# Nanobody study guide: the C_GCAxxG_C_C family protein from Desulfuribacillus

The target is a C_GCAxxG_C_C family protein from Desulfuribacillus; the sequence shown may be one domain of it. The binder is a nanobody.

Target sequence: METVTTAEVAKDKAMEAFKQKSNCCESMIRTSIELLELPIPPEVVNMGRFFQKGVAGSGCVCGALAGGMMILGYVLHDHPRGLEAAKKFEQGFREQNSSTCCRVIHKKQGMLNKITGSGCCSLTGNSAELLFSIIEEYKGE

Starting binder sequence: QVQLQESGGGLVQAGGSLRLSCAVSGIRAGFSNMYWYRQAPGKQRELVAIIYFVDITEYADSAKGRFTISRDNTKNTVYLQMDNLKPEDTAVYYCNARYMGKEYWGQGTQVTVSS

The predicted pose of the binder on its target:
Amino acid sequence: METVTTAEVAKDKAMEAFKQKSNCCESMIRTSIELLELPIPPEVVNMGRFFQKGVAGSGCVCGALAGGMMILGYVLHDHPRGLEAAKKFEQGFREQNSSTCCRVIHKKQGMLNKITGSGCCSLTGNSAELLFSIIEEYKGE
Amino acid sequence: QVQLQESGGGLVQAGGSLRLSCAVSGIRAGFSNMYWYRQAPGKQRELVAIIYFVDITEYADSAKGRFTISRDNTKNTVYLQMDNLKPEDTAVYYCNARYMGKEYWGQGTQVTVSS
Repeated sequence: METVTTAEVAKDKAMEAFKQKSNCCESMIRTSIELLELPIPPEVVNMGRFFQKGVAGSGCVCGALAGGMMILGYVLHDHPRGLEAAKKFEQGFREQNSSTCCRVIHKKQGMLNKITGSGCCSLTGNSAELLFSIIEEYKGE
Repeated sequence: QVQLQESGGGLVQAGGSLRLSCAVSGIRAGFSNMYWYRQAPGKQRELVAIIYFVDITEYADSAKGRFTISRDNTKNTVYLQMDNLKPEDTAVYYCNARYMGKEYWGQGTQVTVSS
């Protein structure tokens, strides 16, 4: 029987949060608080509320990237290579999605994905997977 | 298979010190929230100390200033340093891990503090 990795668990959890009506940013924050059982109030998820389709809906920056970056700041704030981890997350996000801007990413998505929102759900899941792989790498030092 | 194995318990005189160890296998202690609990005879199990994934620590009031929880990720081991021990600290001490939404317990180690 195959063992499900930490990153795969995070991916599934983040996609579920998105399907339950959290935006990309809220989904990244909620998944991290819940799976890592971070000692912060669950209401902190609400800080992601206005990152839907970018900052205040402006089309940039993607909420999944913003939410993940906030979690990295919390988890790795004292890490001597914390900025390196943050850069790795941004670069990996850019490699996966070709851009950090929602409006550019949306232009590259197919019509069905735009209508159903499945591209955003998948993006959120992949972002959580990437985030947790980076956290595990840097916390395991 | 996840296993938590406590060691380091024993008999000590009041005022003495002990260091408990929890050897962890099957998961990474550095990617877990790790807990020490204790249960004295006839009492409910109580929280003693926490070390969170983010290395924030918390202590029960009875442990503050005397006990220190720590973690060595290279050995995948969590410690509880217990100083200035009192007879009231006599209990079975349990290691507990919470990892990705799941909870694991060790079998416990006996600490006995004589007056």

Residues are counted straight along each chain, not by an antibody numbering scheme. Every structure and every shift in binding described here comes from computation; none has been measured in a laboratory.

## Step 1: Tyr35→Arg

Q: Tyr35 sits in the binder's CDR1 and only grazes the target's Glu37. The swap is Tyr35→Arg. Does a positive charge near that glutamate help?

A: No: the variant is a poorer predicted binder, and the parent stays as it is. The model finds no settled placement for Arg35 against the target. The contacts don't explain the loss, since Tyr35 touches so little to begin with; an opposite charge nearby is evidently not enough.

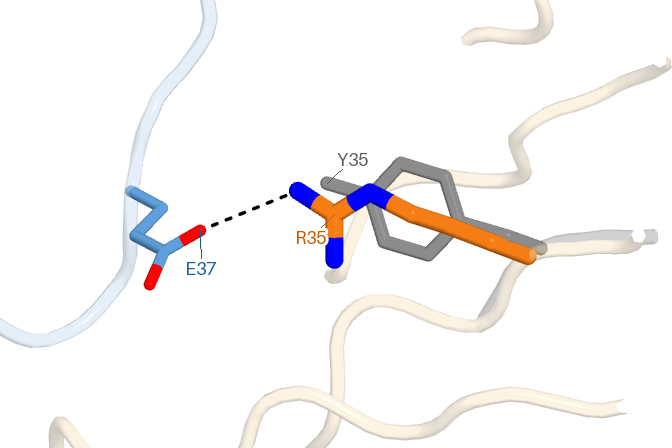
Close-up of Tyr35→Arg with the target's Glu37; the old side chain is gray, the new one orange and the target's residues blue. These views use one predicted model apiece and draw its polar contacts as dashes; the description keeps to bonds found in a majority of the models.

## Step 2: Arg28→Thr

Q: Arg28, also in CDR1, lightly touches the target's Glu136 and Gly140. The swap is Arg28→Thr, trading a long charged side chain for a short polar one. What changes?

A: Predicted affinity stays about level, so the parent is kept. Thr28 packs against Glu136 and hydrogen-bonds to it, and the binder's Tyr99 also gains a hydrogen bond to Glu136. Meanwhile, the salt bridge between the binder's Asp55 and the target's Lys139 disappears. These gains and losses may roughly cancel.

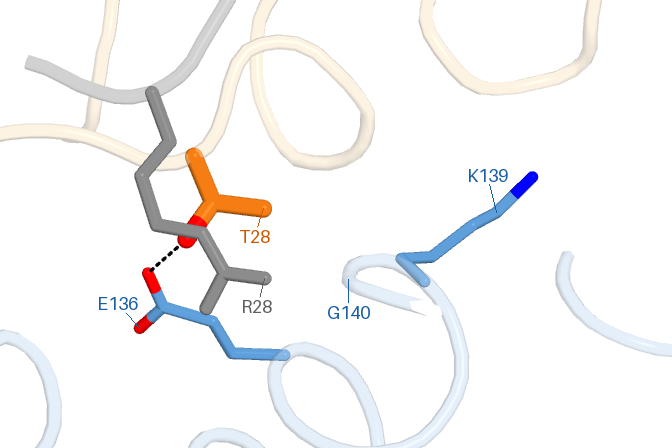
Close-up of Arg28→Thr with the target's Glu136, Lys139 and Gly140.

## Step 3: Gly101→Leu

Q: Gly101 in CDR3 has no side chain and just brushes the target's Leu35 and Glu37. The swap is Gly101→Leu. Is there a use for a greasy side chain here?

A: Yes, by the model: predicted affinity rises, and Leu101 is carried into the new parent. It now packs against both Leu35 and Glu37. The likely reason is added hydrophobic contact, especially with Leu35.

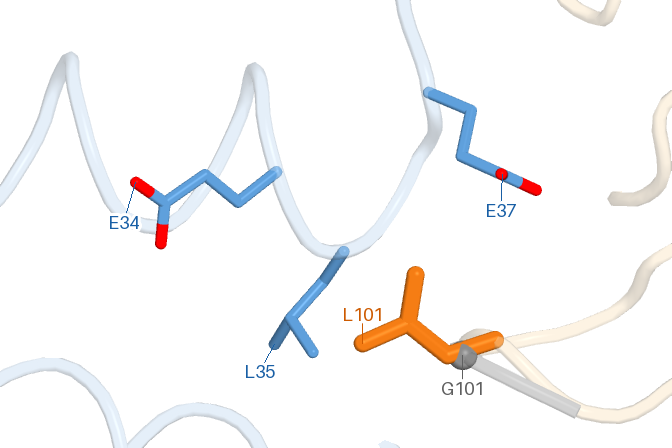
Close-up of Gly101→Leu with the target's Glu34, Leu35 and Glu37.

## Step 4: Phe53→Val

Q: Phe53 in CDR2 packs on the target's Leu36, Val75, Ile135 and Lys139, and its backbone hydrogen-bonds to Lys139. The swap is Phe53→Val, which shrinks the side chain considerably. What does the smaller residue do to binding?

A: The variant is expected to be a stronger binder, and Val53 joins Leu101 in the parent. The backbone hydrogen bond to Lys139 survives, while the listed side-chain packing does not. The contacts therefore don't account for the gain; perhaps the smaller side chain is simply easier to accommodate.

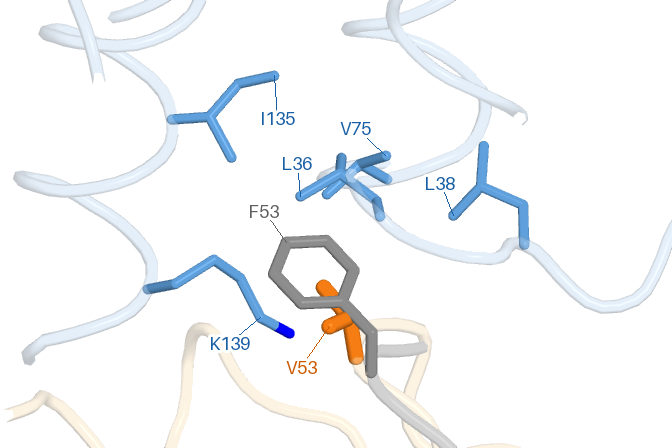
Close-up of Phe53→Val with the target's Leu36, Leu38, Val75, Ile135 and Lys139.

## Step 5: Tyr99→Thr

Q: In the current parent, Tyr99 of CDR3 packs on the target's Thr6 and hydrogen-bonds to Glu136. The swap is Tyr99→Thr. Can a small polar residue stand in for the ring?

A: Apparently not. Predicted affinity falls sharply, and the parent is unchanged. Thr99 has no reliable modelled position at the interface. Threonine can still form hydrogen bonds, so the loss probably reflects its missing aromatic bulk and shorter reach.

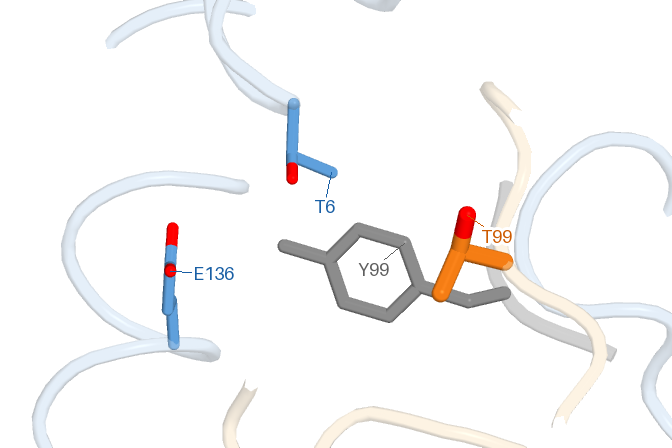
Close-up of Tyr99→Thr with the target's Thr6 and Glu136.

## Step 6: Arg28→Leu

Q: Arg28 in CDR1 now packs on the target's Gly140. The swap is Arg28→Leu, which replaces a charged side chain with a hydrophobic one. Is packing alone enough here?

A: The variant is far less likely to bind, by the model, and Arg28 remains in the parent. Leu28 is not placed with any confidence. A plausible reason is that leucine offers neither charge nor hydrogen bonding beside a stretch of target that includes Glu136; threonine, tried earlier, at least stayed polar.

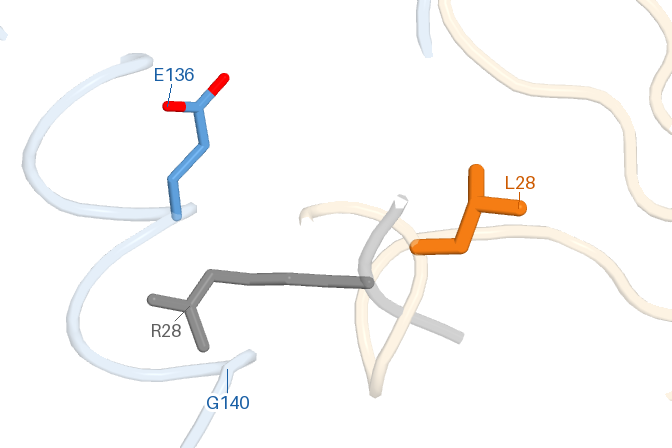
Close-up of Arg28→Leu with the target's Glu136 and Gly140.

## Step 7: Gly30→Glu/Tyr99→His

Q: Two swaps come together: Gly30→Glu in CDR1 and Tyr99→His in CDR3. Gly30 barely reaches the target's Lys139, while Tyr99 packs on Thr6 and hydrogen-bonds to Glu136. How does the pair fare?

A: It is a poorer predicted binder, so neither swap is kept. Glu30 does pack on Lys139 and Gly140, and the binder's Arg28 gains a hydrogen bond to the backbone of Gly140. But His99 only skims Thr6, and the binder's Asn73 loses its hydrogen bond to the backbone of Lys139. Those losses may outweigh the gains, though the pair cannot show which swap is responsible.

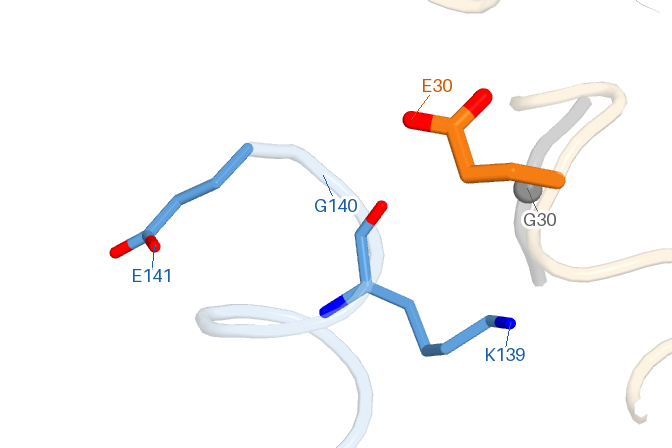
Close-up of Gly30→Glu, from the paired swap, with the target's Lys139, Gly140 and Glu141.

## Step 8: Phe31→Tyr

Q: Phe31 in CDR1 packs on the target's Thr6, Leu36, Phe132, Ile135 and Glu136. The swap is Phe31→Tyr, which keeps the ring and adds a hydroxyl. Does so small a change matter?

A: It matters a great deal in the prediction: affinity drops steeply, and Phe31 stays in the parent. The model no longer places this side chain with confidence. The added hydroxyl is probably unwelcome among largely hydrophobic neighbours.

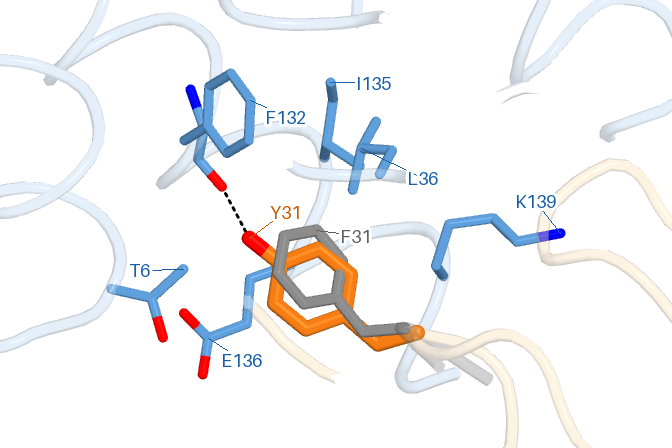
Close-up of Phe31→Tyr with the target's Thr6, Leu36, Phe132, Ile135, Glu136 and Lys139.

## Step 9: Arg98→Lys

Q: Arg98 in CDR3 packs on the target's Glu37 and forms a salt bridge with it. The swap is Arg98→Lys, which preserves the positive charge. Is charge all that counts?

A: It seems not, as the variant is expected to be a weaker binder and the parent holds. Lys98 still packs on Glu37, but the modelled salt bridge is gone. Losing that paired interaction is the likely cost.

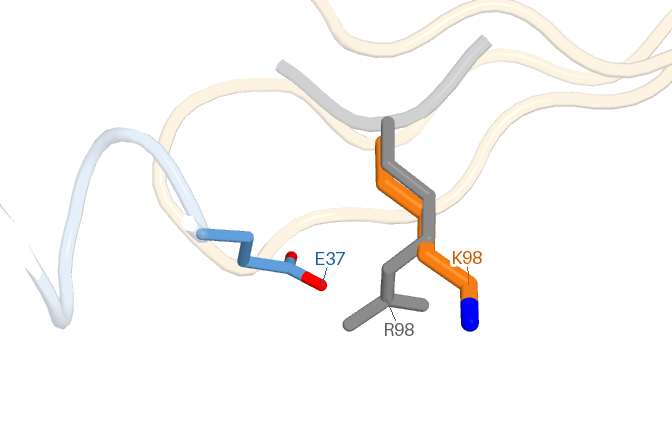
Close-up of Arg98→Lys with the target's Glu37.

## Step 10: Leu101→Arg

Q: Leu101, now part of the parent's CDR3, packs on the target's Leu35 and Glu37. The swap is Leu101→Arg. Would a positive charge make more of the glutamate?

A: Predicted affinity falls, and Leu101 is retained. Arg101 packs on the same two residues, yet no salt bridge with Glu37 appears. A charged side chain is probably a worse companion for Leu35 than a hydrophobic one.

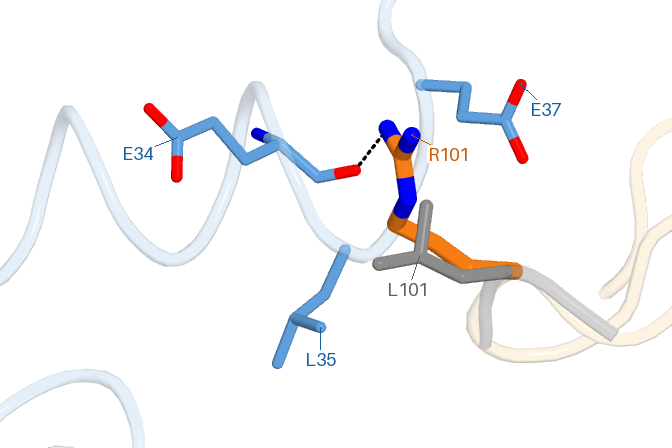
Close-up of Leu101→Arg with the target's Glu34, Leu35 and Glu37.

## Step 11: Gly30→Phe

Q: Gly30 in CDR1 barely meets the target's Lys139. The swap is Gly30→Phe, this time on its own. What does a large aromatic side chain bring?

A: A much poorer predicted binder, so Gly30 stays. Phe30 does pack on Lys139 and Gly140. In exchange, Arg28 gives up its packing on Gly140, and Asn33 loses its hydrogen bond to the backbone of Leu36. The bulk of the new ring probably disturbs its neighbours in the binder.

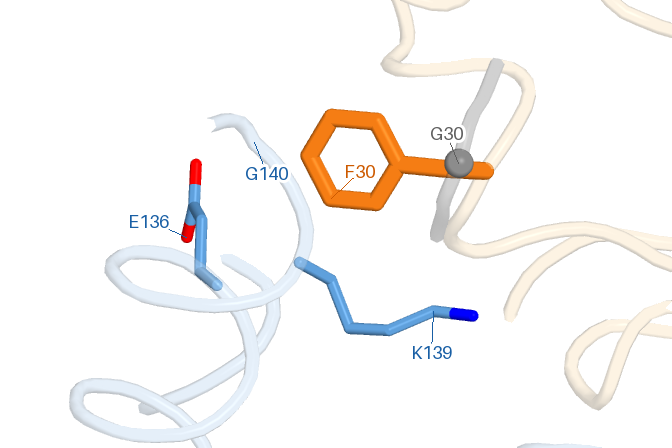
Close-up of Gly30→Phe with the target's Glu136, Lys139 and Gly140.

## Step 12: Met100→Leu

Q: Met100 in CDR3 packs on the target's Thr6, Val9, Leu35 and Phe132. The swap is Met100→Leu, one hydrophobic residue for another. Are they interchangeable?

A: Not according to the model, which makes the variant less likely to bind; the parent keeps Met100. Leu100 still packs on Thr6, Val9 and Phe132 but loses Leu35. Its shorter side chain is a reasonable explanation.

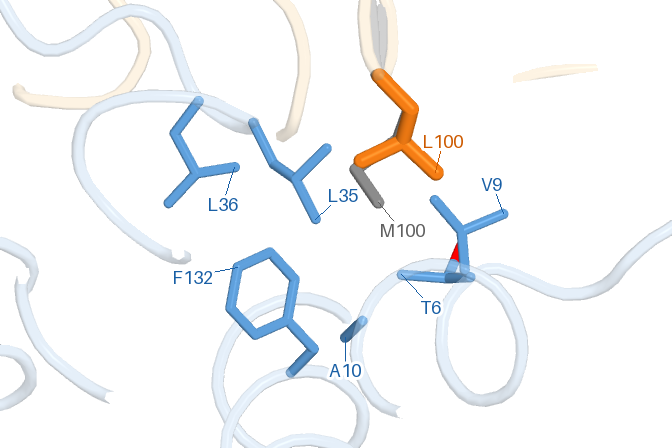
Close-up of Met100→Leu with the target's Thr6, Val9, Ala10, Leu35, Leu36 and Phe132.

## Step 13: Tyr52→Phe

Q: Tyr52 in CDR2 packs on the target's Pro39. The swap is Tyr52→Phe, which removes only the hydroxyl. Is that group doing any work?

A: Little, it seems: predicted affinity is essentially unchanged, and the parent remains Tyr52. Phe52 packs on Pro39 just as the tyrosine does, which suggests that the contact does not depend on the hydroxyl.

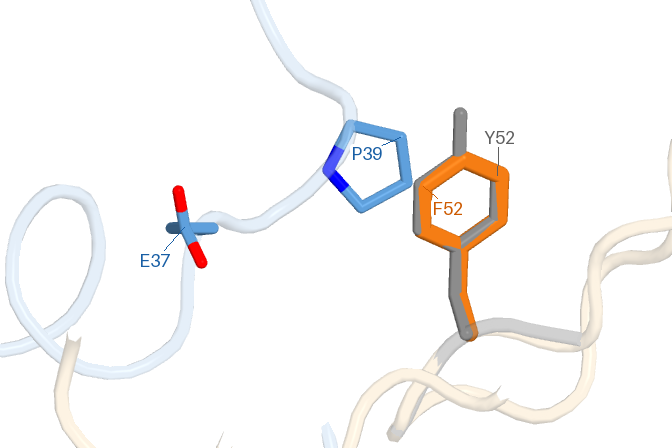
Close-up of Tyr52→Phe with the target's Glu37 and Pro39.

## Step 14: Phe31→Met/Tyr99→His

Q: Two swaps are made at once: Phe31→Met in CDR1 and Tyr99→His in CDR3. Phe31 packs on the target's Thr6, Leu36, Phe132, Ile135 and Glu136; Tyr99 packs on Thr6 and hydrogen-bonds to Glu136. What happens when both change?

A: The pair is a better predicted binder, and both swaps enter the parent. Met31 keeps its packing on all but Thr6, while His99 merely grazes Thr6. In the framework, Asn73 now packs on Lys139 and Thr74 on Glu141, although Asn33 loses its hydrogen bond to the backbone of Leu36. Met31 may help by staying hydrophobic while being more flexible, but the two swaps' effects cannot be separated.

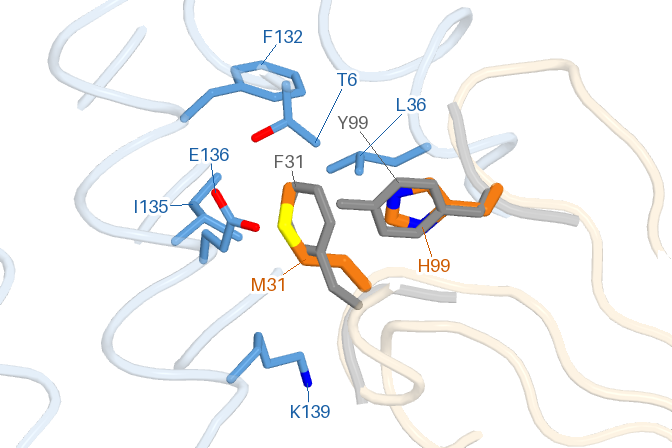
Close-up of Phe31→Met/Tyr99→His with the target's Thr6, Leu36, Phe132, Ile135, Glu136 and Lys139.

## Step 15: Arg28→Leu

Q: In the new parent, Arg28 packs on the target's Lys139 and Gly140. The swap is Arg28→Leu again, against a changed background. Does the new setting alter the answer?

A: No. Predicted affinity again falls by a large margin, and Arg28 stays. As before, Leu28 has no dependable position. The same inference holds: this spot appears to need a polar side chain.

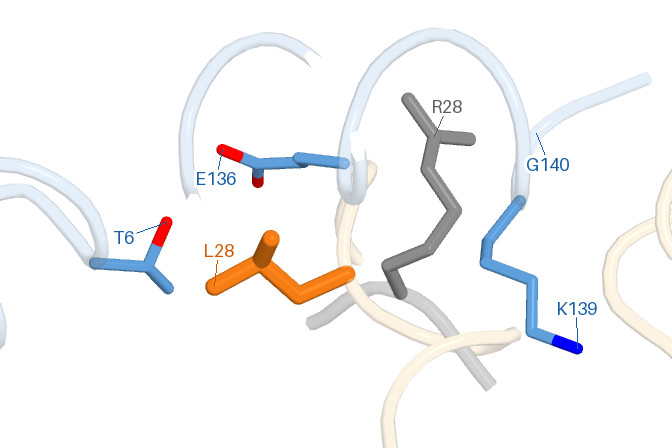
Close-up of Arg28→Leu, with the variant laid onto the earlier design's pose, and the target's Thr6, Glu136, Lys139 and Gly140.

## Step 16: Leu101→Phe

Q: Leu101 in CDR3 packs on the target's Leu35 and Glu37. The swap is Leu101→Phe, hydrophobic but larger. Is bigger better?

A: Far from it: the variant is expected to be a much weaker binder, and the parent keeps Leu101. Phe101 packs on Glu34 and Leu35 instead, leaving Glu37. Asp55 also loses its salt bridge with Lys139, and Met100 its packing on Val9. The ring is probably too large to fit without shifting other contacts.

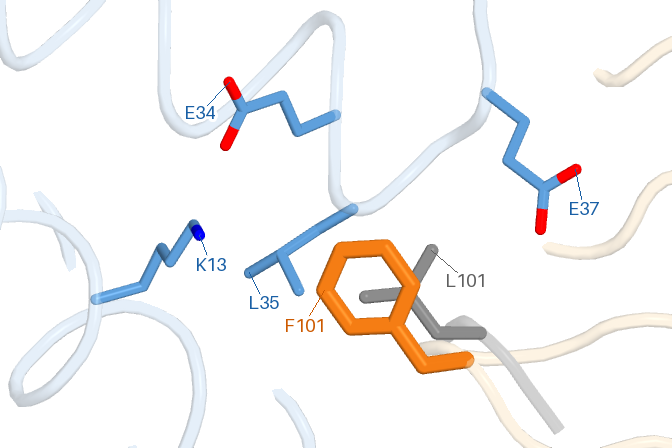
Close-up of Leu101→Phe with the target's Lys13, Glu34, Leu35 and Glu37.

## Step 17: Met31→Asn

Q: Met31 in CDR1 packs on the target's Leu36, Phe132, Ile135 and Glu136. The swap is Met31→Asn, shorter and polar. Can the site tolerate it?

A: The model says no, with a steep fall in predicted affinity, and Met31 remains. Asn31 makes only glancing contact with Thr6, Leu36, Ile135, Glu136 and Lys139, and none with Phe132. A short polar side chain likely gives this hydrophobic patch too little to pack against.

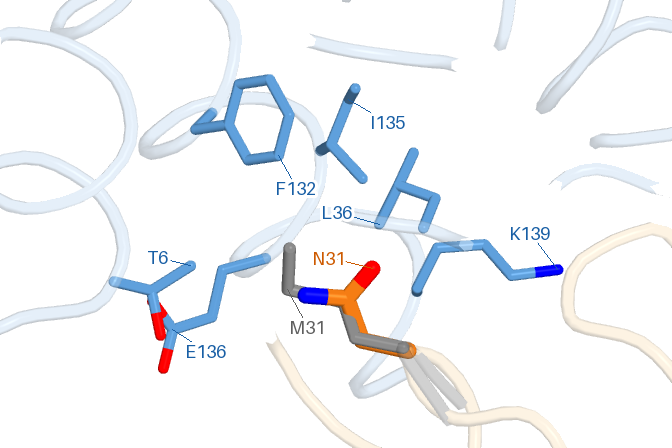
Close-up of Met31→Asn with the target's Thr6, Leu36, Phe132, Ile135, Glu136 and Lys139.

## Step 18: Tyr52→Leu

Q: Tyr52 in CDR2 packs on the target's Pro39. The swap is Tyr52→Leu, which removes the ring altogether. Is aromaticity needed?

A: It doesn't appear to be, since predicted affinity barely moves; the parent is left as it is. Leu52 still packs on Pro39, so a hydrophobic surface may suffice. Asp55 loses its salt bridge with Lys139, with no clear penalty overall.

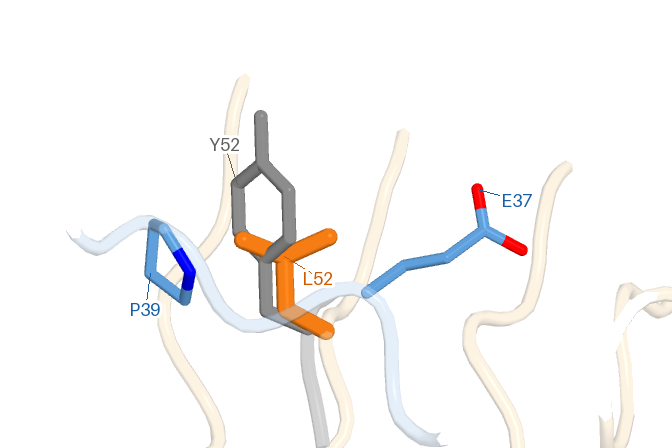
Close-up of Tyr52→Leu with the target's Glu37 and Pro39.

## The overall best

The best design is the parent from step 14. It carries Phe31→Met, Phe53→Val, Tyr99→His and Gly101→Leu, and is a far better predicted binder than the start.

Final binder sequence: QVQLQESGGGLVQAGGSLRLSCAVSGIRAGMSNMYWYRQAPGKQRELVAIIYVVDITEYADSAKGRFTISRDNTKNTVYLQMDNLKPEDTAVYYCNARHMLKEYWGQGTQVTVSS

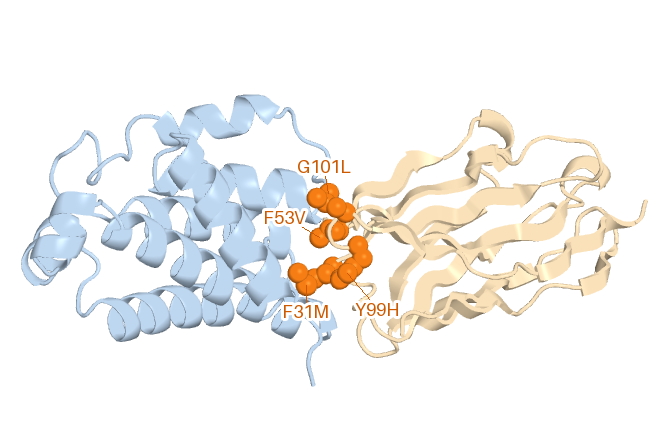
The whole final complex, with the target pale blue, the binder pale orange and the side chains that differ from the start shown as orange spheres.

## What this target wants from a binder

The predictions favor a hydrophobic core flanked by well-placed polar contacts. At position 31, facing the target's Leu36, Phe132 and Ile135, they favor a sizeable, purely hydrophobic side chain: tyrosine and asparagine both fare badly. Methionine looks good there, though it was tested only alongside His99. Position 100 favors methionine over leucine. Position 101 favors leucine, beating glycine, arginine and phenylalanine, so both greasiness and moderate size seem to count.

Arginine at 98 is favored for its salt bridge with the target's Glu37; lysine's charge alone falls short. Position 28 wants a polar residue, with arginine and threonine about equal and leucine poor in two backgrounds. Position 52 is forgiving, as long as something hydrophobic meets Pro39. Valine at 53 is preferred to phenylalanine, for reasons the contacts leave open.

Avoid bulk at position 30, where phenylalanine does badly; glutamate remains uncertain because it was tried only with His99. At 99, threonine is disfavored, while histidine's own effect is unresolved: it appears in one weaker pair and one stronger one. Above all, new contacts are no guarantee of a gain, because a side chain can touch more of the target while costing its neighbours their own hold.